The target is a YbaK/aminoacyl-tRNA synthetase-associated domain-containing protein from Chitinophaga.

Target sequence: MFFVSEIKETEPSEFKTPLQRMVYEMFREKEVKYERVDTDPAITMEDCVRIDERLNVKTVKTLFLCNRQQTNFYLVVTTAEKPFKTSDLSAELEISRLSFAPVDLLKSILGTDVGAVTVFGLMLDKQLNVQLVIDRDVLTEEWYGCSDGTTTSYLKLSTEWVLNEFIPAIGHAPKFVQL

Starting nanobody, numbered sequentially along the chain: QVQLQESGGGLVQAGGSLTLSCAVSGLTSSIVAMGWFRQAPGKEREFVAAIRTSDGKTYYTDSVKGRFTISRDNAKNTVFLQMNSLKPEDTAVYYCAALPPSSRGLVAKPGEYQYWGQGTQVTVSS

Modelled complex:
Amino acid sequence: MFFVSEIKETEPSEFKTPLQRMVYEMFREKEVKYERVDTDPAITMEDCVRIDERLNVKTVKTLFLCNRQQTNFYLVVTTAEKPFKTSDLSAELEISRLSFAPVDLLKSILGTDVGAVTVFGLMLDKQLNVQLVIDRDVLTEEWYGCSDGTTTSYLKLSTEWVLNEFIPAIGHAPKFVQL
Amino acid sequence: QVQLQESGGGLVQAGGSLTLSCAVSGLTSSIVAMGWFRQAPGKEREFVAAIRTSDGKTYYTDSVKGRFTISRDNAKNTVFLQMNSLKPEDTAVYYCAALPPSSRGLVAKPGEYQYWGQGTQVTVSS
């Protein structure tokens, strides 16, 4: 049976990754309000539905892409239900062909493992080498659901806070697209 | 950038066995799981099995558990599906697919897979 905890407003008692620790340290320092759940790793659509139902949020899909030479990187946030095609994104951005970035670069640049890609990985991108790209459909939701940097804990945050407080605070400027 | 080619399909009698192969080429460092899906005439593609590349963990749909085994040969960039105790209801076109990294590792959701082979027909006669 897929496990989802009750809603919590407190941080985990132990952190599984350095990025997860950084997320909650930042939440504490900035007095961020959030809800979260602990889960088993999600592997099916039904698992994701159970997370979204418990948090009463639509969790986003977050993808890490690069150009052929692996010199330009993109973190893309879109809605979970949409099929994603790299060609649609490259057309919207008016750039050459994109591919999914190698897993080793995901880990070294964003500090996340497979299945835990999250906007919070941008805290590690001090040189602003990653372009954040946000699908406008994400902006229609009052609440933003995402991983906390692990595959076993998920957050509900204000969309306004993510866009107007978090992203500017880490020095990033998103590009908005319609996917 | 990732190309997949299935082989090993064919006609087999009920109770028989087949091994499907999927040759993987191109930018394989961006693949986090390999999966097998199948589509019978008039039906949607359905999940059969997947293998996660980081640790080799495997996943199966209930109807094939104990009969099918997914495996991977890293040296040859090949994924296999060993199908034993085949039944007529296993008749379908079988597709190999590759999953890129994302915020979730949904190995059983076909819409998350970005790369697909052309398919190989498996027919199980009674």

All structures and binding outcomes described here were computed rather than measured.

S30F+S102R in the binder was predicted to weaken binding greatly. In the starting design, Ser30 of CDR1 lay against target Phe100, and Ser102 of CDR3 made a backbone hydrogen bond with target Gly115. Both replacements were much larger and may have crowded these close approaches, but the variant had no reliable pose to confirm this.

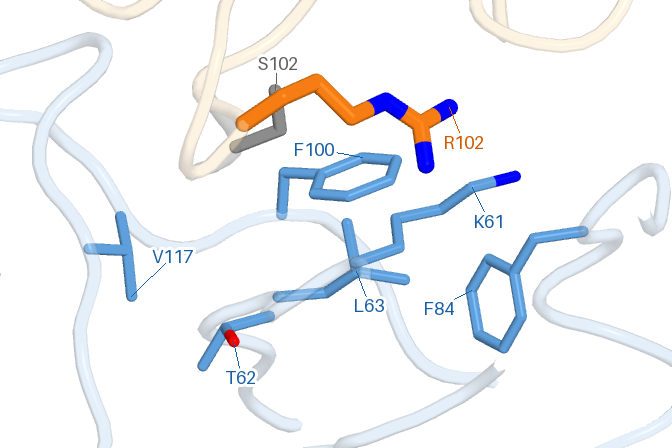
S102R near target Lys61, Thr62, Leu63 and Phe100, with the old side chain in gray, the new one in orange and target residues in blue. In every panel, a dashed line is a polar contact in that particular model; only those that persist from model to model count as bonds in the text.

Computationally, the binder carrying P100Y+R104S bound less favorably than the current lead, still the starting design. In CDR3, Pro100 had rested on target Phe100, while Arg104 had formed a salt bridge with target Asp52, hydrogen-bonded to Thr59 and touched Cys48. Serine offers neither that reach nor that charge, and tyrosine lacks proline's backbone restraint. The variant's placement was uncertain, leaving either explanation open.

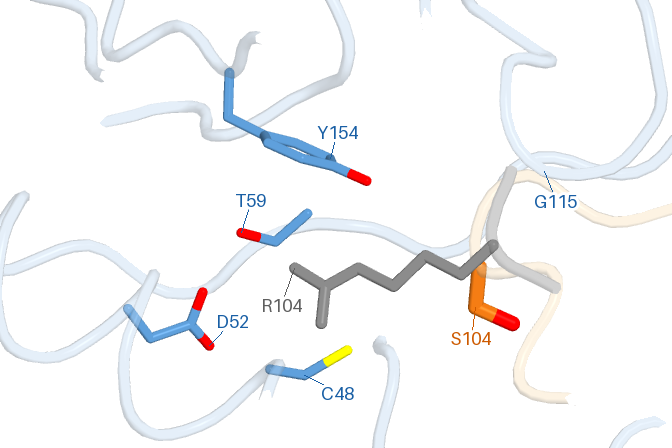
R104S with target Cys48, Asp52, Thr59 and Tyr154.

Under P100M+S102W+Q114V, the interface was predicted to become weaker. Binder Gln114, near the end of CDR3, had hydrogen-bonded to the backbone of target Phe84 and, like Pro100, leaned on target Phe100. Valine's side chain cannot form that bond, and tryptophan may have been too bulky at 102. No dependable complex emerged.

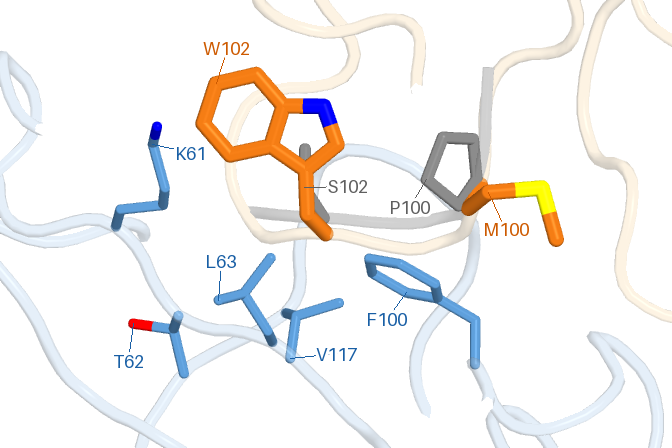
S102W and P100M with target Lys61, Thr62, Leu63 and Phe100.

S29G+S30G in CDR1 was expected to weaken binding. Binder Ser29 had paired its backbone with that of target Val103, next to the contact between Ser30 and target Phe100. Glycine can still form backbone bonds, but consecutive glycines may have loosened the loop. The model could not position this design with confidence.

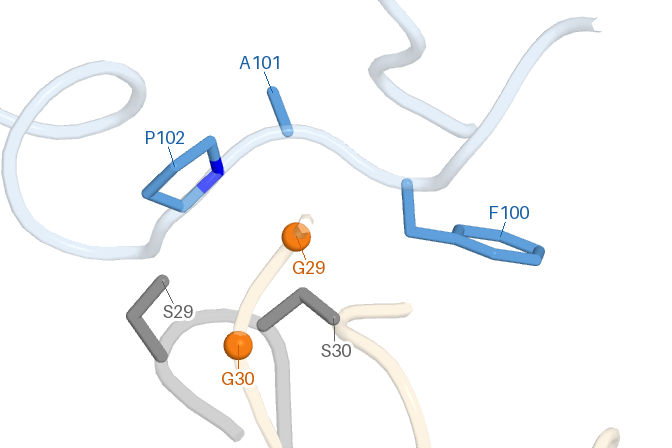
S29G and S30G, laid onto the earlier design's pose, with target Phe100, Ala101 and Pro102.

In the calculations, the binder with S102G+S103V compared unfavorably with the current lead. Binder Ser103 had fitted against target Thr62 and Val117, hydrogen-bonding to the backbones of Val60 and of Thr62, which lies in a strand. Valine replaces the hydroxyl with a branched, nonpolar group, plausibly a poor match for backbone polar atoms. The pose was unresolved, and the glycine's share was unknown.

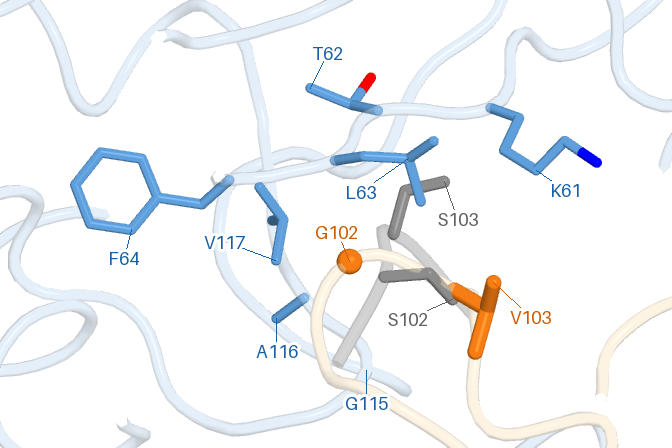
S103V and S102G, laid onto the earlier design's pose, with target Thr62, Gly115, Ala116 and Val117.

With S30G+S103I, the modelled interface became far weaker. Glycine removed the side chain that had lain by target Phe100, and isoleucine, like valine before it, denied binder position 103 a hydroxyl for the backbone around target Thr62. Its extra bulk may have added to the cost, although no trustworthy structure was obtained.

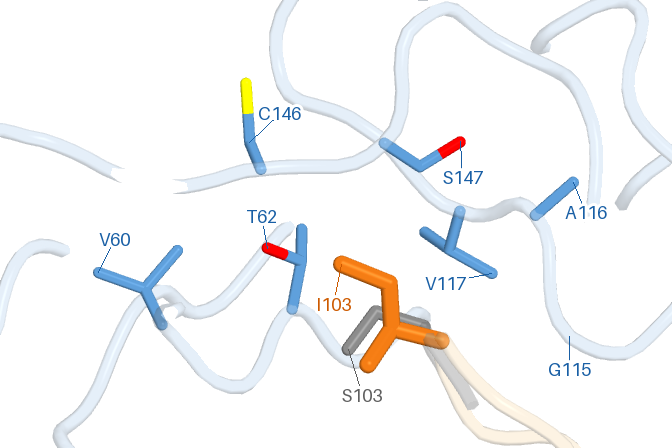
S103I with target Val60, Thr62, Val117 and Cys146.

P100E+P101K+S103V was predicted to reduce binding sharply. Both CDR3 prolines had lain against the aromatic side chain of target Phe100, a surface better suited to hydrocarbon than to charged groups. Binder position 103 again lost its hydroxyl. Any of these changes could have mattered, and the binding geometry remained undetermined.

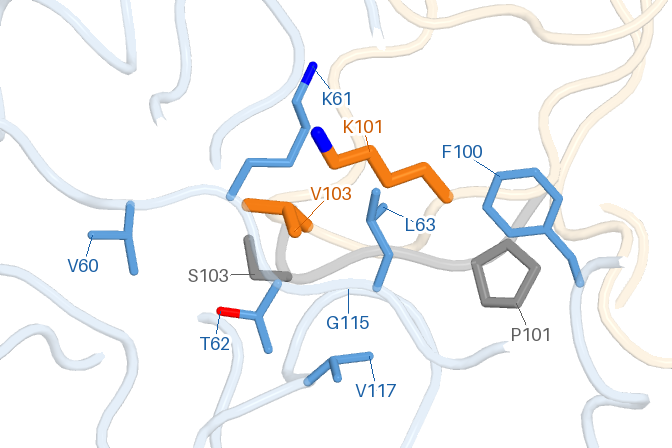
S103V and P101K, laid onto the earlier design's pose, with target Val60, Thr62 and Phe100.

Computationally, the binder carrying P101G+G105I+Q114Y bound far more favorably and became the current lead. In CDR3, Gly105 had only grazed target Ala42, Ile43 and Gly115, whereas Ile105 packed against the target loop at Val114 and Gly115. Binder Tyr114 kept the contact with target Phe100 and exchanged glutamine's bond to Phe84 for hydrogen bonds to Thr86, including its backbone. Added nonpolar surface at 105 and a ring with a polar tip at 114 plausibly explain the gain, though neither was tested alone. They came with losses: binder Gly101 scarcely reached target Phe100, and Ser103 gave up its bond to target Val60.

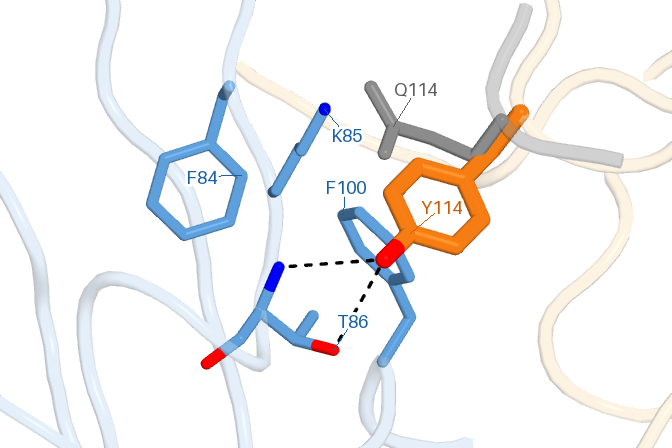
Q114Y with target Phe84, Lys85, Thr86 and Phe100.

Under S102G+G111S, the interface was predicted to become weaker than in the new lead. There, binder Ser102 had made backbone hydrogen bonds with target Gly115, Ala116 and Val117. Gly102 kept only the bond to Gly115, and neighboring Ser103 no longer packed against target Val117. Binder position 111 had no steady target contact before or after, so any effect of its serine was probably indirect, perhaps through the shape of CDR3.

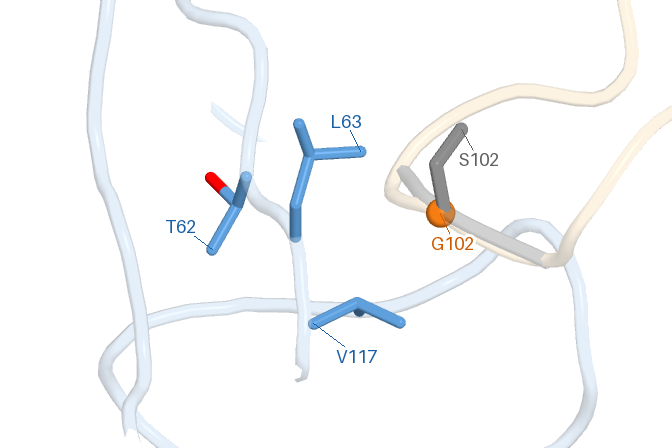
S102G with target Thr62, Leu63 and Val117.

S102R+R104L+Y114H in the binder was expected to weaken binding greatly. In the current lead, Arg104 touched target Ala80 and bonded to its backbone, while sitting close to the like charge of Lys61. Leucine would remove that repulsion but also the side chain's hydrogen bonding. Histidine might not reach target Thr86 as tyrosine had, and arginine again put bulk at 102. The calculation settled on no convincing arrangement.

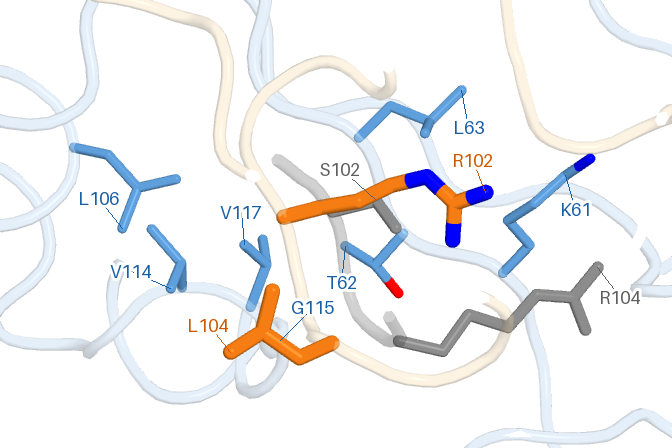
R104L and S102R, laid onto the earlier design's pose, with target Lys61, Thr62, Val114 and Gly115.

The binder carrying S103G+L106N was computed to bind far less favorably than the current lead. Leu106 of CDR3 had nestled among target Ala42, Ile43, Thr44, Met45 and Cys48, a largely nonpolar patch where a loop enters a helix. Asparagine would bring a polar amide there, while glycine stripped binder position 103 of the side chain that had met target Thr62. Both losses were plausible, but no firm pose distinguished them.

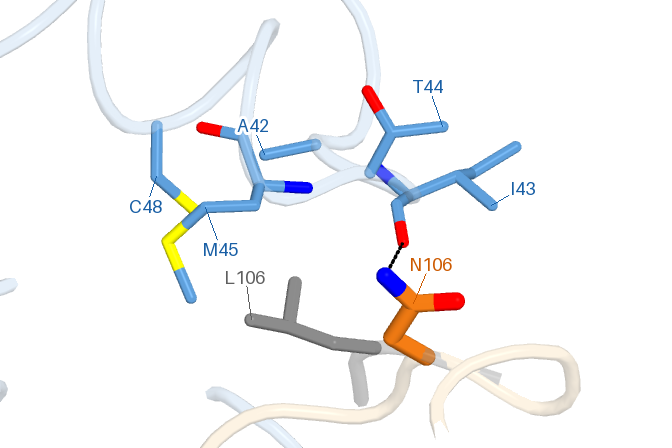
L106N with target Ala42, Ile43, Thr44, Met45 and Cys48.

With S29L+P100V+L106Y, the predicted interface became much weaker. Tyrosine is longer, flatter and more polar than leucine and may not have fitted the patch around target Met45 and Cys48. The other substitutions enlarged binder position 29, which had bonded to the backbone of target Val103, and removed the remaining proline against target Phe100. The variant could not be placed reliably.

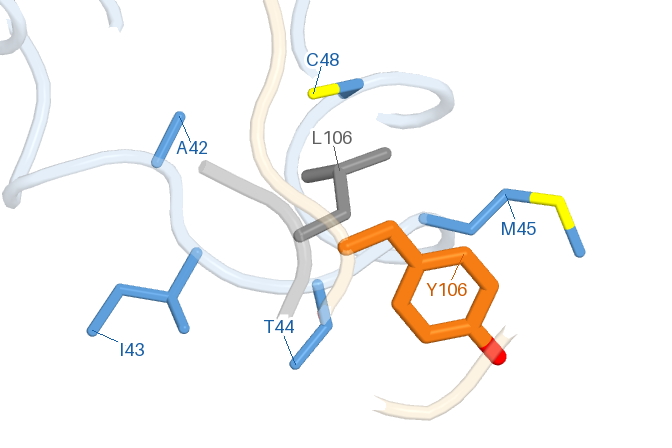
L106Y with target Ala42, Ile43, Thr44, Met45 and Cys48.

S102G+Y114D was predicted to weaken binding severely. Aspartate is short and charged, and probably could not both cover target Phe100 and reach Thr86 as binder Tyr114 had. Glycine also altered the residue that paired with the target backbone from Gly115 to Val117. With the pose in doubt, the two effects could not be separated.

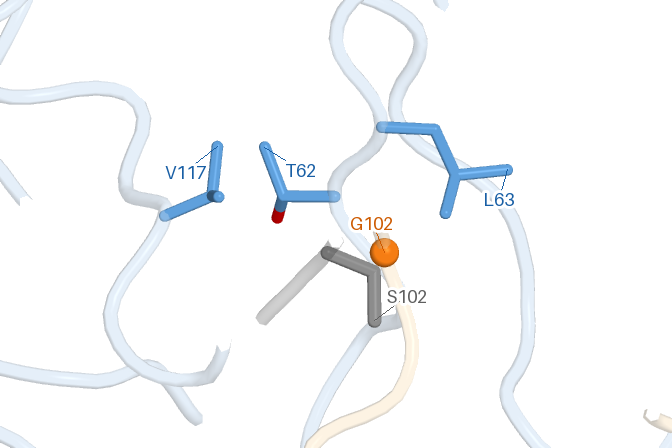
S102G with target Thr62, Leu63 and Val117.

Computationally, the binder with D55N+L106R+Y114D compared very unfavorably with the current lead. Asp55 of CDR2 had made no lasting target contact, so the other substitutions were the likelier causes. Arginine brought a long, charged side chain to the nonpolar site of binder Leu106, and aspartate again removed the ring beside target Phe100. No credible complex was found.

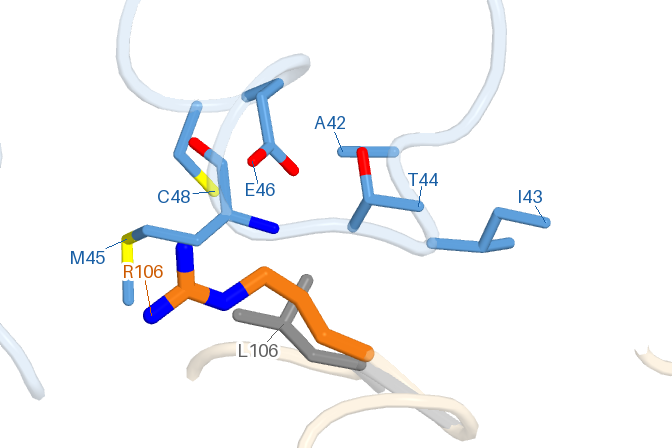
L106R, laid onto the earlier design's pose, with target Ile43, Met45, Glu46 and Cys48.

Under S102G+K109A, the interface was predicted to become far stronger, and this design became the current lead. Binder Gly102 kept the backbone bonds to target Ala116 and Val117 and exchanged Gly115 for Val114, although Ser103 again lost its packing on target Val117. In CDR3, Lys109 had lain on target Met45. The smaller Ala109 only brushed Met45 and Ile43, and binder Glu112 now packed against Met45. Trimming the lysine may have let the loop settle differently. Because every earlier design with S102G had fared worse, the glycine's value apparently depended on its companions, or the alanine supplied the gain.

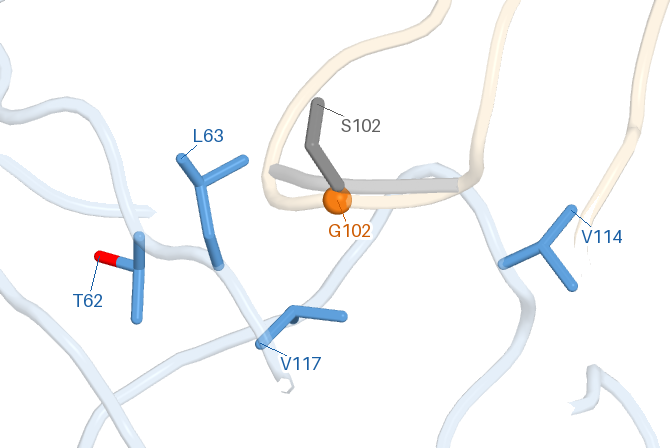
S102G with target Thr62, Leu63, Val114 and Val117.

I105L+E112H in the binder was expected to weaken binding. Leu105 still packed against target Val114 and Gly115, but His112 made no steady contact where glutamate had met target Met45. Binder Leu106 also lost touch with target Thr44. Binder Arg104 left target Lys61 and the Ala80 backbone to contact Cys48, Thr59 and Tyr154. The lost packing around the target's Thr44 and Met45 may have outweighed these new contacts, and the previous lead was retained.

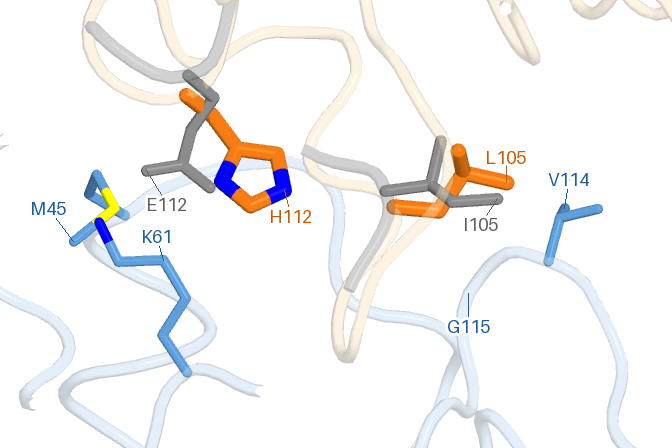
I105L and E112H with target Met45, Lys61, Val114 and Gly115.

The best design overall carried P101G+S102G+G105I+K109A+Q114Y. It had a confidently modelled interface and was predicted to bind far better than the starting nanobody.

Final sequence: QVQLQESGGGLVQAGGSLTLSCAVSGLTSSIVAMGWFRQAPGKEREFVAAIRTSDGKTYYTDSVKGRFTISRDNAKNTVFLQMNSLKPEDTAVYYCAALPGGSRILVAAPGEYYYWGQGTQVTVSS

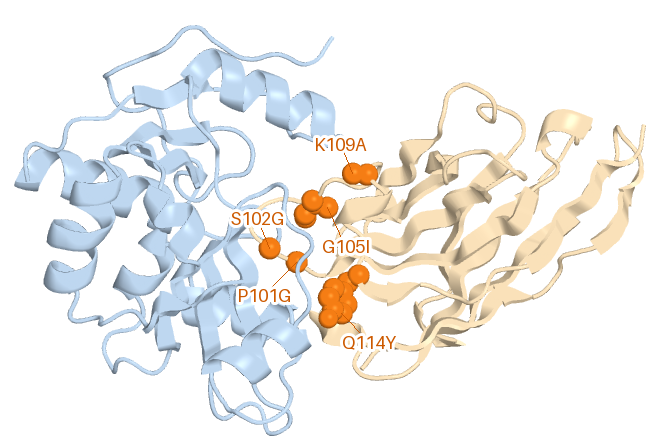
The whole final complex, with the target in pale blue, the binder in pale orange and side chains that differ from the start as orange spheres.

Against this target, the predictions favor a CDR3 that combines close backbone pairing with well-fitted nonpolar side chains, although every substitution was judged in combination with others. They favor a small residue at binder position 102, glycine or serine according to context, against the target's Val114–Val117 loop, and serine at 103 against target Thr62. Isoleucine at 105 covers that same loop, and leucine at 106 fits the patch from target Ala42 to Cys48. Binder Val107 and Ala108 bond to the backbone of target Ile43, whose side chain lies by Tyr59 of CDR2. Alanine at 109 with glutamate at 112 suits target Met45.

Around target Phe100, the predictions favor serine at binder position 30, proline at 100 and tyrosine at 114, which also reaches target Lys85 and Thr86, while glycine is acceptable at 101. Binder Ser29 adds a backbone bond to target Val103, and binder Arg104 was kept despite its nearness to target Lys61. The models argue against bulk at binder position 102, loss of the hydroxyl at 103, polar, charged or aromatic replacements at 106, and smaller residues at 114.